The target was a nuclear transport factor 2 family protein from an unclassified Rhodoblastus, possibly just one domain of it, and the binder was a nanobody. Residues are numbered sequentially along each chain rather than by an antibody scheme.

Target sequence: MQSDDALHRLGAVDREMIEHRLRTIFERRAEGDIPGMLEYAAEDILYSTRGNWTLYPFVQTVRGKEAVRKILATVDVMYENFGSNIHELVIDGDRAALHRTSHLRNRGTGERIAIDVCDFARFRDGLIVEFAEYPDSAALMR

Starting nanobody: DVQLVESGGGLVQPGGSLRLSCAASESFLELLIMAWYRQGPGEQRELVAVIVGDGNANYADSVKGRFTISRDNAKNMVYLLMSNLRPEDTAVYYCNRFFQEPWGQGTQVTVSS

A model of the two together, with the target as the first chain:
Amino acid sequence: MQSDDALHRLGAVDREMIEHRLRTIFERRAEGDIPGMLEYAAEDILYSTRGNWTLYPFVQTVRGKEAVRKILATVDVMYENFGSNIHELVIDGDRAALHRTSHLRNRGTGERIAIDVCDFARFRDGLIVEFAEYPDSAALMR
Amino acid sequence: DVQLVESGGGLVQPGGSLRLSCAASESFLELLIMAWYRQGPGEQRELVAVIVGDGNANYADSVKGRFTISRDNAKNMVYLLMSNLRPEDTAVYYCNRFFQEPWGQGTQVTVSS
């Protein structure tokens, strides 16, 4: 049997990797680097945006990297994304939850918007297989 | 600038069907959110359906199960297939992109016996 120390080190490596990849994804989002964001996504990723779709029309669930690419690209037509401030990141095994403030500019109105978002992610073999975001839908109408 | 022109409205009996069409300029449609709205007499314009990407859609509760939004990116078209129409579906129907300020003329749907 592996020692407790060996199992602890494996868990610490997984946590460090998960945190690094999530932080990198949001850095790449701020740079407009959608291909770079998707480097850490599984081919069959399940991606969800939750909330009131009458307030934010990107509320939906899609499967697959290409579907995620199309949604992110469409969001970028409507909003300029300046990235996120991550306030809290909780990692338990292969899952993460985070609370962040996303900073956007509505390209149509020119208005700068700061919205709170909570996210849940699940990893498998170093790749995201599920990602669900819960943004403040009312703030995104502005 | 994308131009949107609605068509396909008309007078139908309750229980009938119509397909509305929305012609869009150029290939922007592939990356855009497209939506249908409606406005009845003396009412505020309300969101009826939205399609994002290749076919993920949301519907107002009042039309769910009866209306279907779809798109044909090769033709730059968005459609609203309306079935089992009711008198309360009577309205001017508008197609729009998210954040488009100017509205088109819309297409009138009248459900009446």

Every structure here, and every gain, loss or lack of change, was computed rather than measured.

The starting nanobody lay across a target loop running from W53 to V59 and a neighbouring helix. Its L47, V50 and N58 rested on target W53, its V52 on target F58 and Q60, and its I33 and F98 on target P57 and M78. Hydrogen bonds joined binder L31 to target T74, binder N56 to target Q60 and binder N58 to the backbone of target V59, while binder D54 formed a salt bridge with target K70.

The first trial made the binder edits N56Q/Y59P. N56, in CDR2, had lain against target Q60 and hydrogen-bonded to it, while Y59 only grazed target W53. Predicted binding was weaker, and no reliable pose emerged. A longer amide may have missed its partner, or proline may have distorted the backbone.

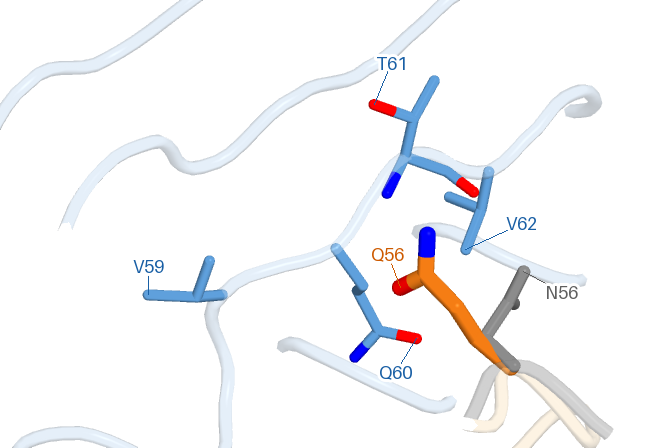
N56Q near target V59, Q60, T61 and V62, with the old side chain gray, the new one orange and target residues blue. Only one of the repeated predictions is pictured each time, with dashes for its possible hydrogen bonds; some don't hold up in repeat predictions, and the text doesn't count them.

Trial 2 tried V50I/F98V on the starting design. Binder V50 had touched target W53, and F98, in CDR3, had covered target P57 and M78. The pair was predicted to destabilize the complex, and the pose became uncertain. Valine may have been too small to replace the ring, though crowding by isoleucine was also possible.

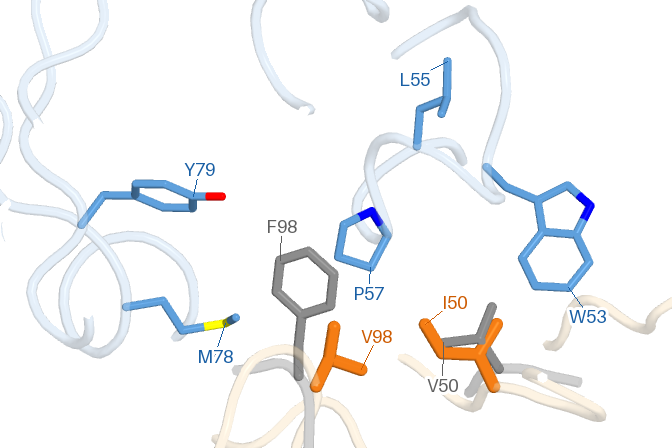
V50I and F98V with target W53, L55, P57, M78 and Y79.

Trial 3 introduced L32V/N56F. Binder L32, in CDR1, had brushed target T74 and V77, and N56 still held its hydrogen bond to target Q60. Predicted binding improved, making this the running best. V32 had no consistent contact, but the new ring lay against target F58, Q60, I71 and T74. Binder Q60 contacts aside from that bond survived through the ring, and binder N58 gained a hydrogen bond to the backbone of target P57, although I33 lost its hold on target P57 and F58. Burying a broad nonpolar surface between loop and helix plausibly outweighed the losses, but neither edit was tested alone.

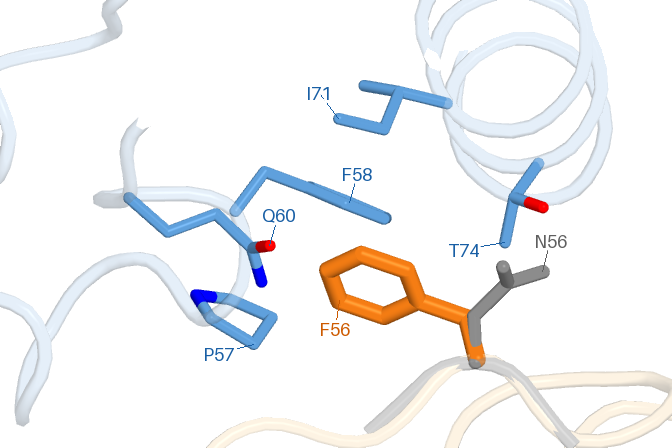
N56F among target P57, F58, Q60, I71 and T74.

In trial 4 the edits were L31V/F56P. Binder L31 by then had no lasting contact, while F56 spanned target F58, Q60, I71 and T74. The change was predicted to be damaging. V31 picked up target A73 and T74, but the proline reached only target Q60 and V62, suggesting that the ring's wider coverage was missed.

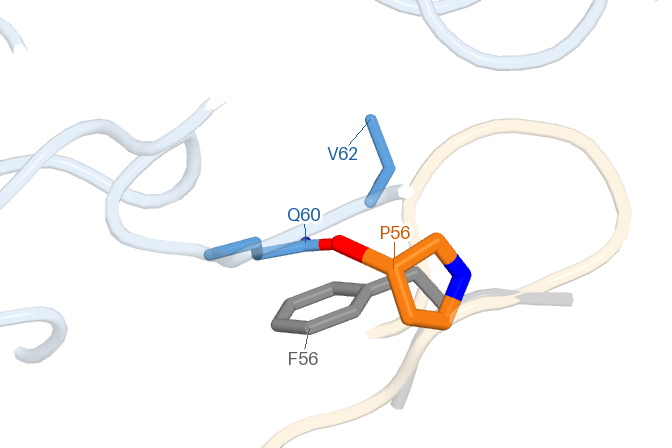
F56P beside target Q60 and V62.

Trial 5 tested N58A/Y59F. Binder N58 had leaned on target W53 and hydrogen-bonded to the backbone of target P57 and V59, whereas Y59 only skimmed W53. Predicted binding was greatly reduced, with no dependable pose. Alanine has no side-chain hydrogen bonds to offer, which made it the likelier cause.

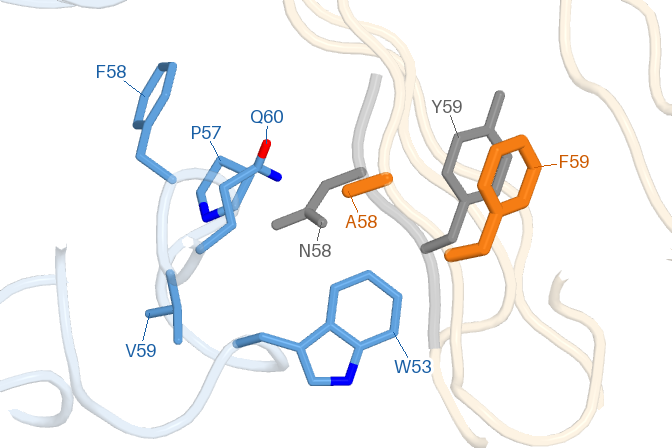
N58A and Y59F with target W53, P57, F58, V59 and Q60.

Trial 6 combined D54N/N58Q/F99H. Binder D54 no longer had a stable partner, N58 gripped the target's loop backbone, and F99 lay on target L55 and M141. Together they were predicted to stabilize the complex, and all three entered the running best. N54 hydrogen-bonded to target T74, Q58 preserved the asparagine's contacts, and H99 kept both of its predecessor's while bonding to the backbone of target T54. Adding hydrogen bonds while retaining this packing probably helped.

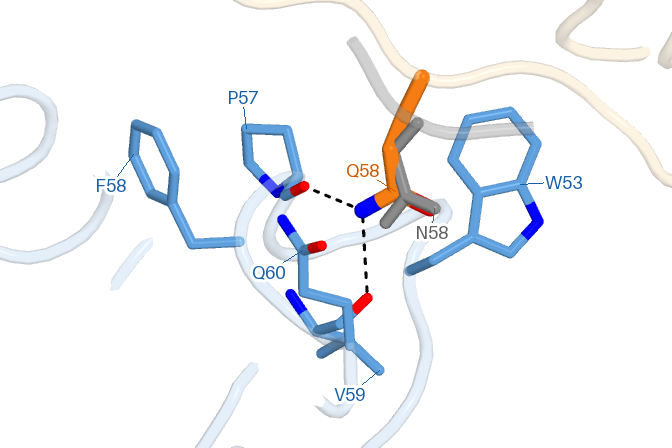
N58Q with target W53, P57, F58, V59 and Q60.

Trial 7 brought V52L/G53K. Binder V52 had nestled among target F58, T74 and M78, and G53 had no regular contact. Predicted binding was much weaker, and the nanobody could not be placed with confidence. Leucine may have overfilled a snug site, or losing glycine may have strained CDR2.

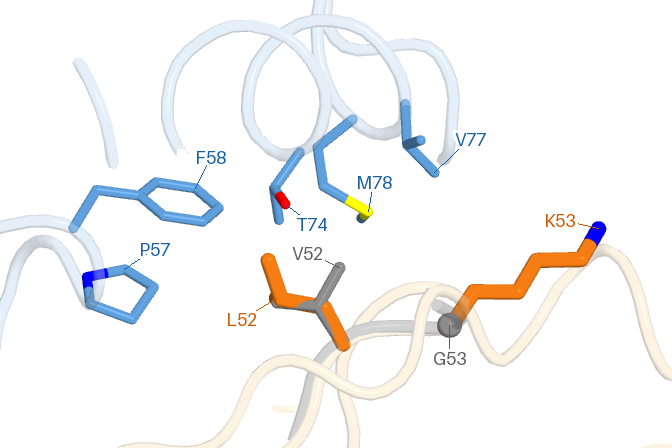
V52L and G53K near target P57, F58, T74, V77 and M78.

Trial 8 paired F56N/Q58K, replacing the binder ring on target F58, Q60, I71 and T74 and the amide bonded to the backbone of target P57 and V59. This was predicted to be severely damaging and gave no trustworthy pose. Either loss could have been responsible.

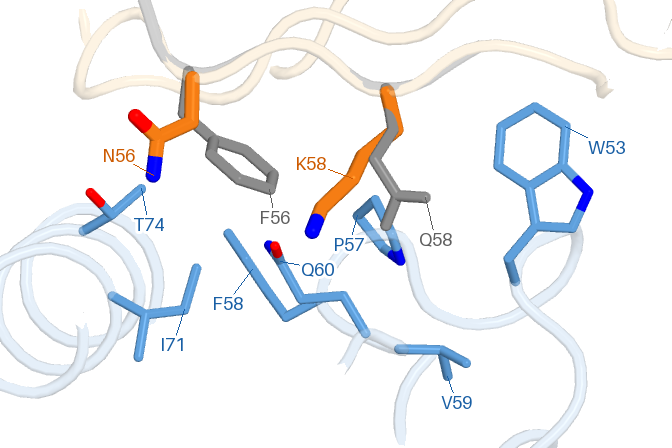
F56N and Q58K with target W53, P57, F58, V59, Q60, I71 and T74.

Trial 9 used M34L/Q58K. Binder M34 had no steady contact, while Q58 touched target W53 and bonded to the loop backbone. Predicted binding was sharply reduced, again without a clear pose. With F56 intact, suspicion fell on lysine, which carries a charge and cannot both donate and accept hydrogen bonds as an amide does.

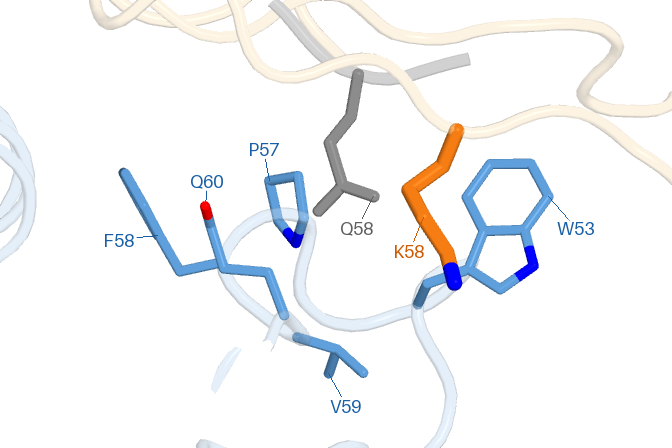
Q58K beside target W53, P57, F58, V59 and Q60.

Trial 10 made N54D/H99N. Binder N54 had hydrogen-bonded to target T74, and H99 had bonded to the backbone of target T54 while touching L55 and M141. The edits were predicted to destabilize the complex. D54 only brushed T74, and N99 kept the backbone bond and M141 but lost L55, so both sites may have contributed.

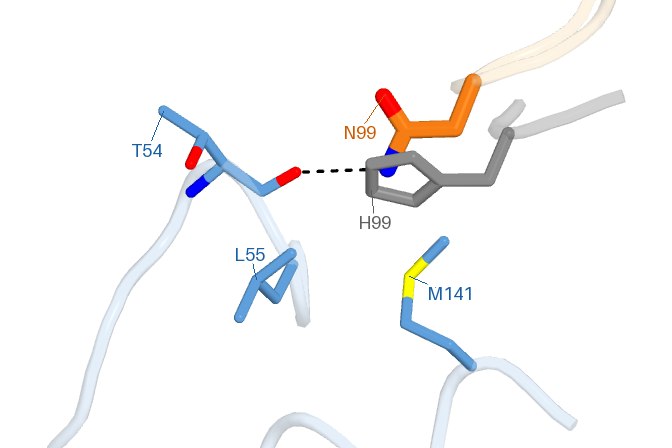
H99N with target T54, L55 and M141.

Trial 11 joined M34L/G53K, at two binder positions without consistent target contacts. The pair was predicted to be tolerated, with binding about unchanged, and the running best stayed as it was. K53 reached target V77, as did binder V52 and N54, but binder V50 lost target W53 and H99 lost target L55, so gains and losses may have cancelled. This result pointed to V52L and Q58K as the likelier sources of trouble in trials 7 and 9.

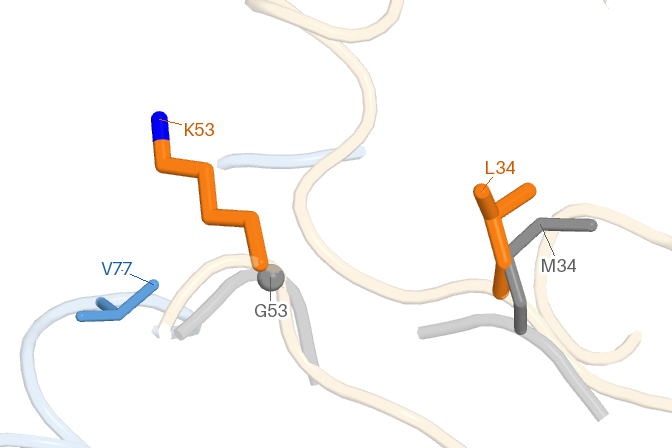
G53K and M34L with target V77.

Trial 12 tried L31Y/V32L. Binder L31 had lightly touched target M78 and G108, and V32 had grazed M78. Predicted binding was weaker. Y31 settled against target V77 and R107, and L32 skimmed M78 and G108, so the contacts did not explain the decline.

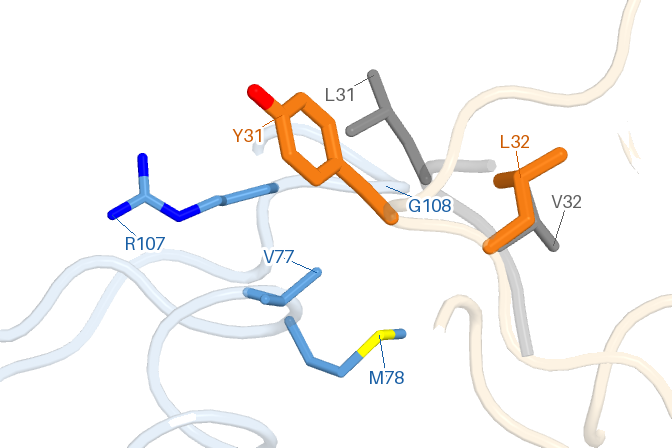
L31Y and V32L near target V77, M78, R107 and G108.

Trial 13 made E30R/L31F/F98G. Binder E30 had brushed target V77, L31 had brushed M78 and G108, and F98 had rested on target T54, L55 and P57. The set was predicted to destabilize the complex greatly, leaving the pose unresolved. Removing the ring probably left a gap, consistent with trial 2, although F98 was never changed alone.

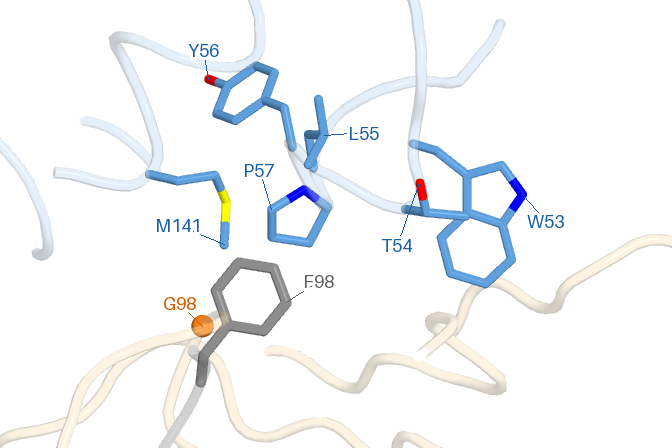
F98G beside target W53, T54, L55, Y56, P57 and M141.

Trial 14 introduced E30N/G55D. Binder E30 had only a passing contact with target V77, and G55 had nothing steady. The pair was predicted to be advantageous and joined the running best. Neither new residue held the target, but binder V32 now lay on target V77 and M78, binder V52 traded target M78 for P57, and binder N54 let go of target T74. The benefit may have come indirectly, from the loops resettling.

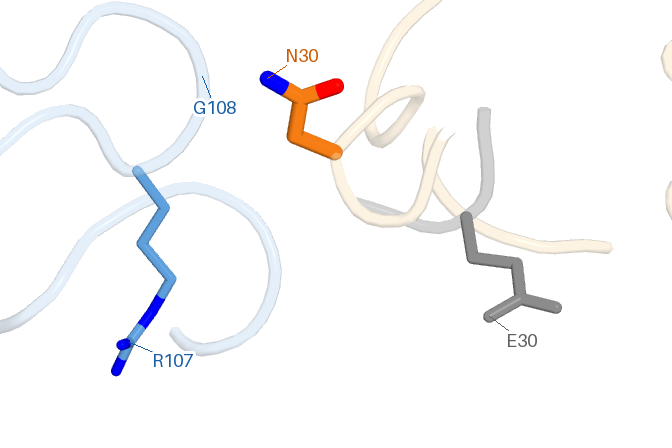
E30N with target R107 and G108.

Trial 15 tested I33V/M34L. Binder I33 had touched target P57 and M78, while M34 had no stable contact. Predicted binding was stronger, and both edits were kept. V33 retained only M78 and L34 still had no partner. Binder V52 and F98 gained target M78 as V32 lost it, so the smaller valine may have let them close around the methionine.

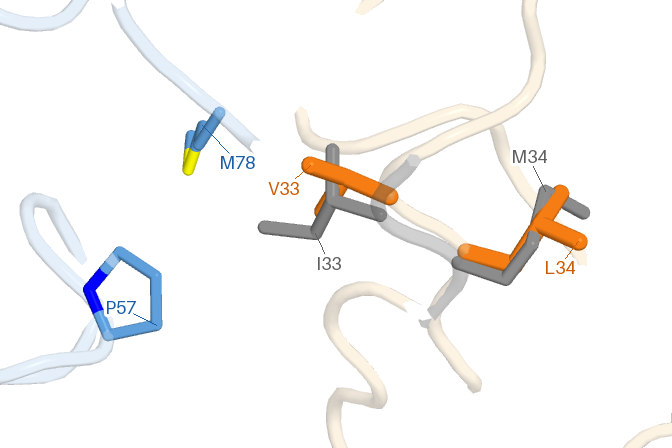
I33V and M34L with target P57 and M78.

That design was the best overall. It carried E30N/L32V/I33V/M34L/D54N/G55D/N56F/N58Q/F99H, had a confidently modelled interface and was predicted to bind far more strongly than the start.

Final nanobody: DVQLVESGGGLVQPGGSLRLSCAASESFLNLVVLAWYRQGPGEQRELVAVIVGNDFAQYADSVKGRFTISRDNAKNMVYLLMSNLRPEDTAVYYCNRFHQEPWGQGTQVTVSS

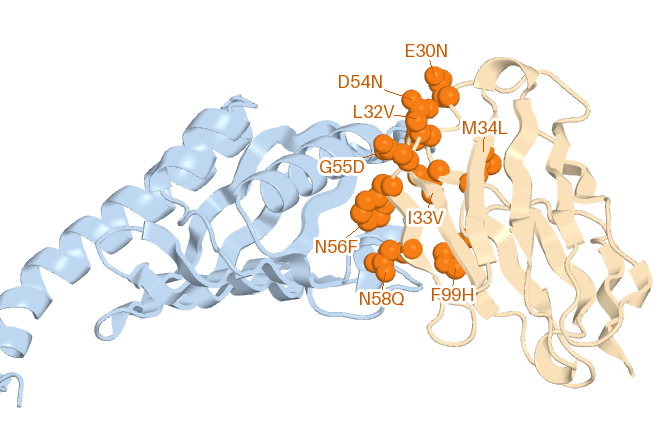
The final complex, with the target pale blue, the binder pale orange and side chains that differ from the start as orange spheres.

For this target, the predictions favor nonpolar packing across the loop and helix, supported by neutral hydrogen bonds to the loop's backbone. On the binder, that means an aromatic ring at 56 against target F58, I71 and T74, and another at 98 over target L55, P57 and M78. Compact valines suit binder positions 32, 33, 50 and 52, around target P57, V77 and M78, with framework L47 and A60 covering target W53. Binder position 58 favors an amide that reaches the backbone of target P57 and V59, and 99 favors a histidine that bonds to target T54 while touching M141.

Because the edits came in groups, individual preferences remain inferences. The predictions argue against shrinking either ring, placing alanine or lysine at binder position 58, or adding bulk at 31, 50 or 52.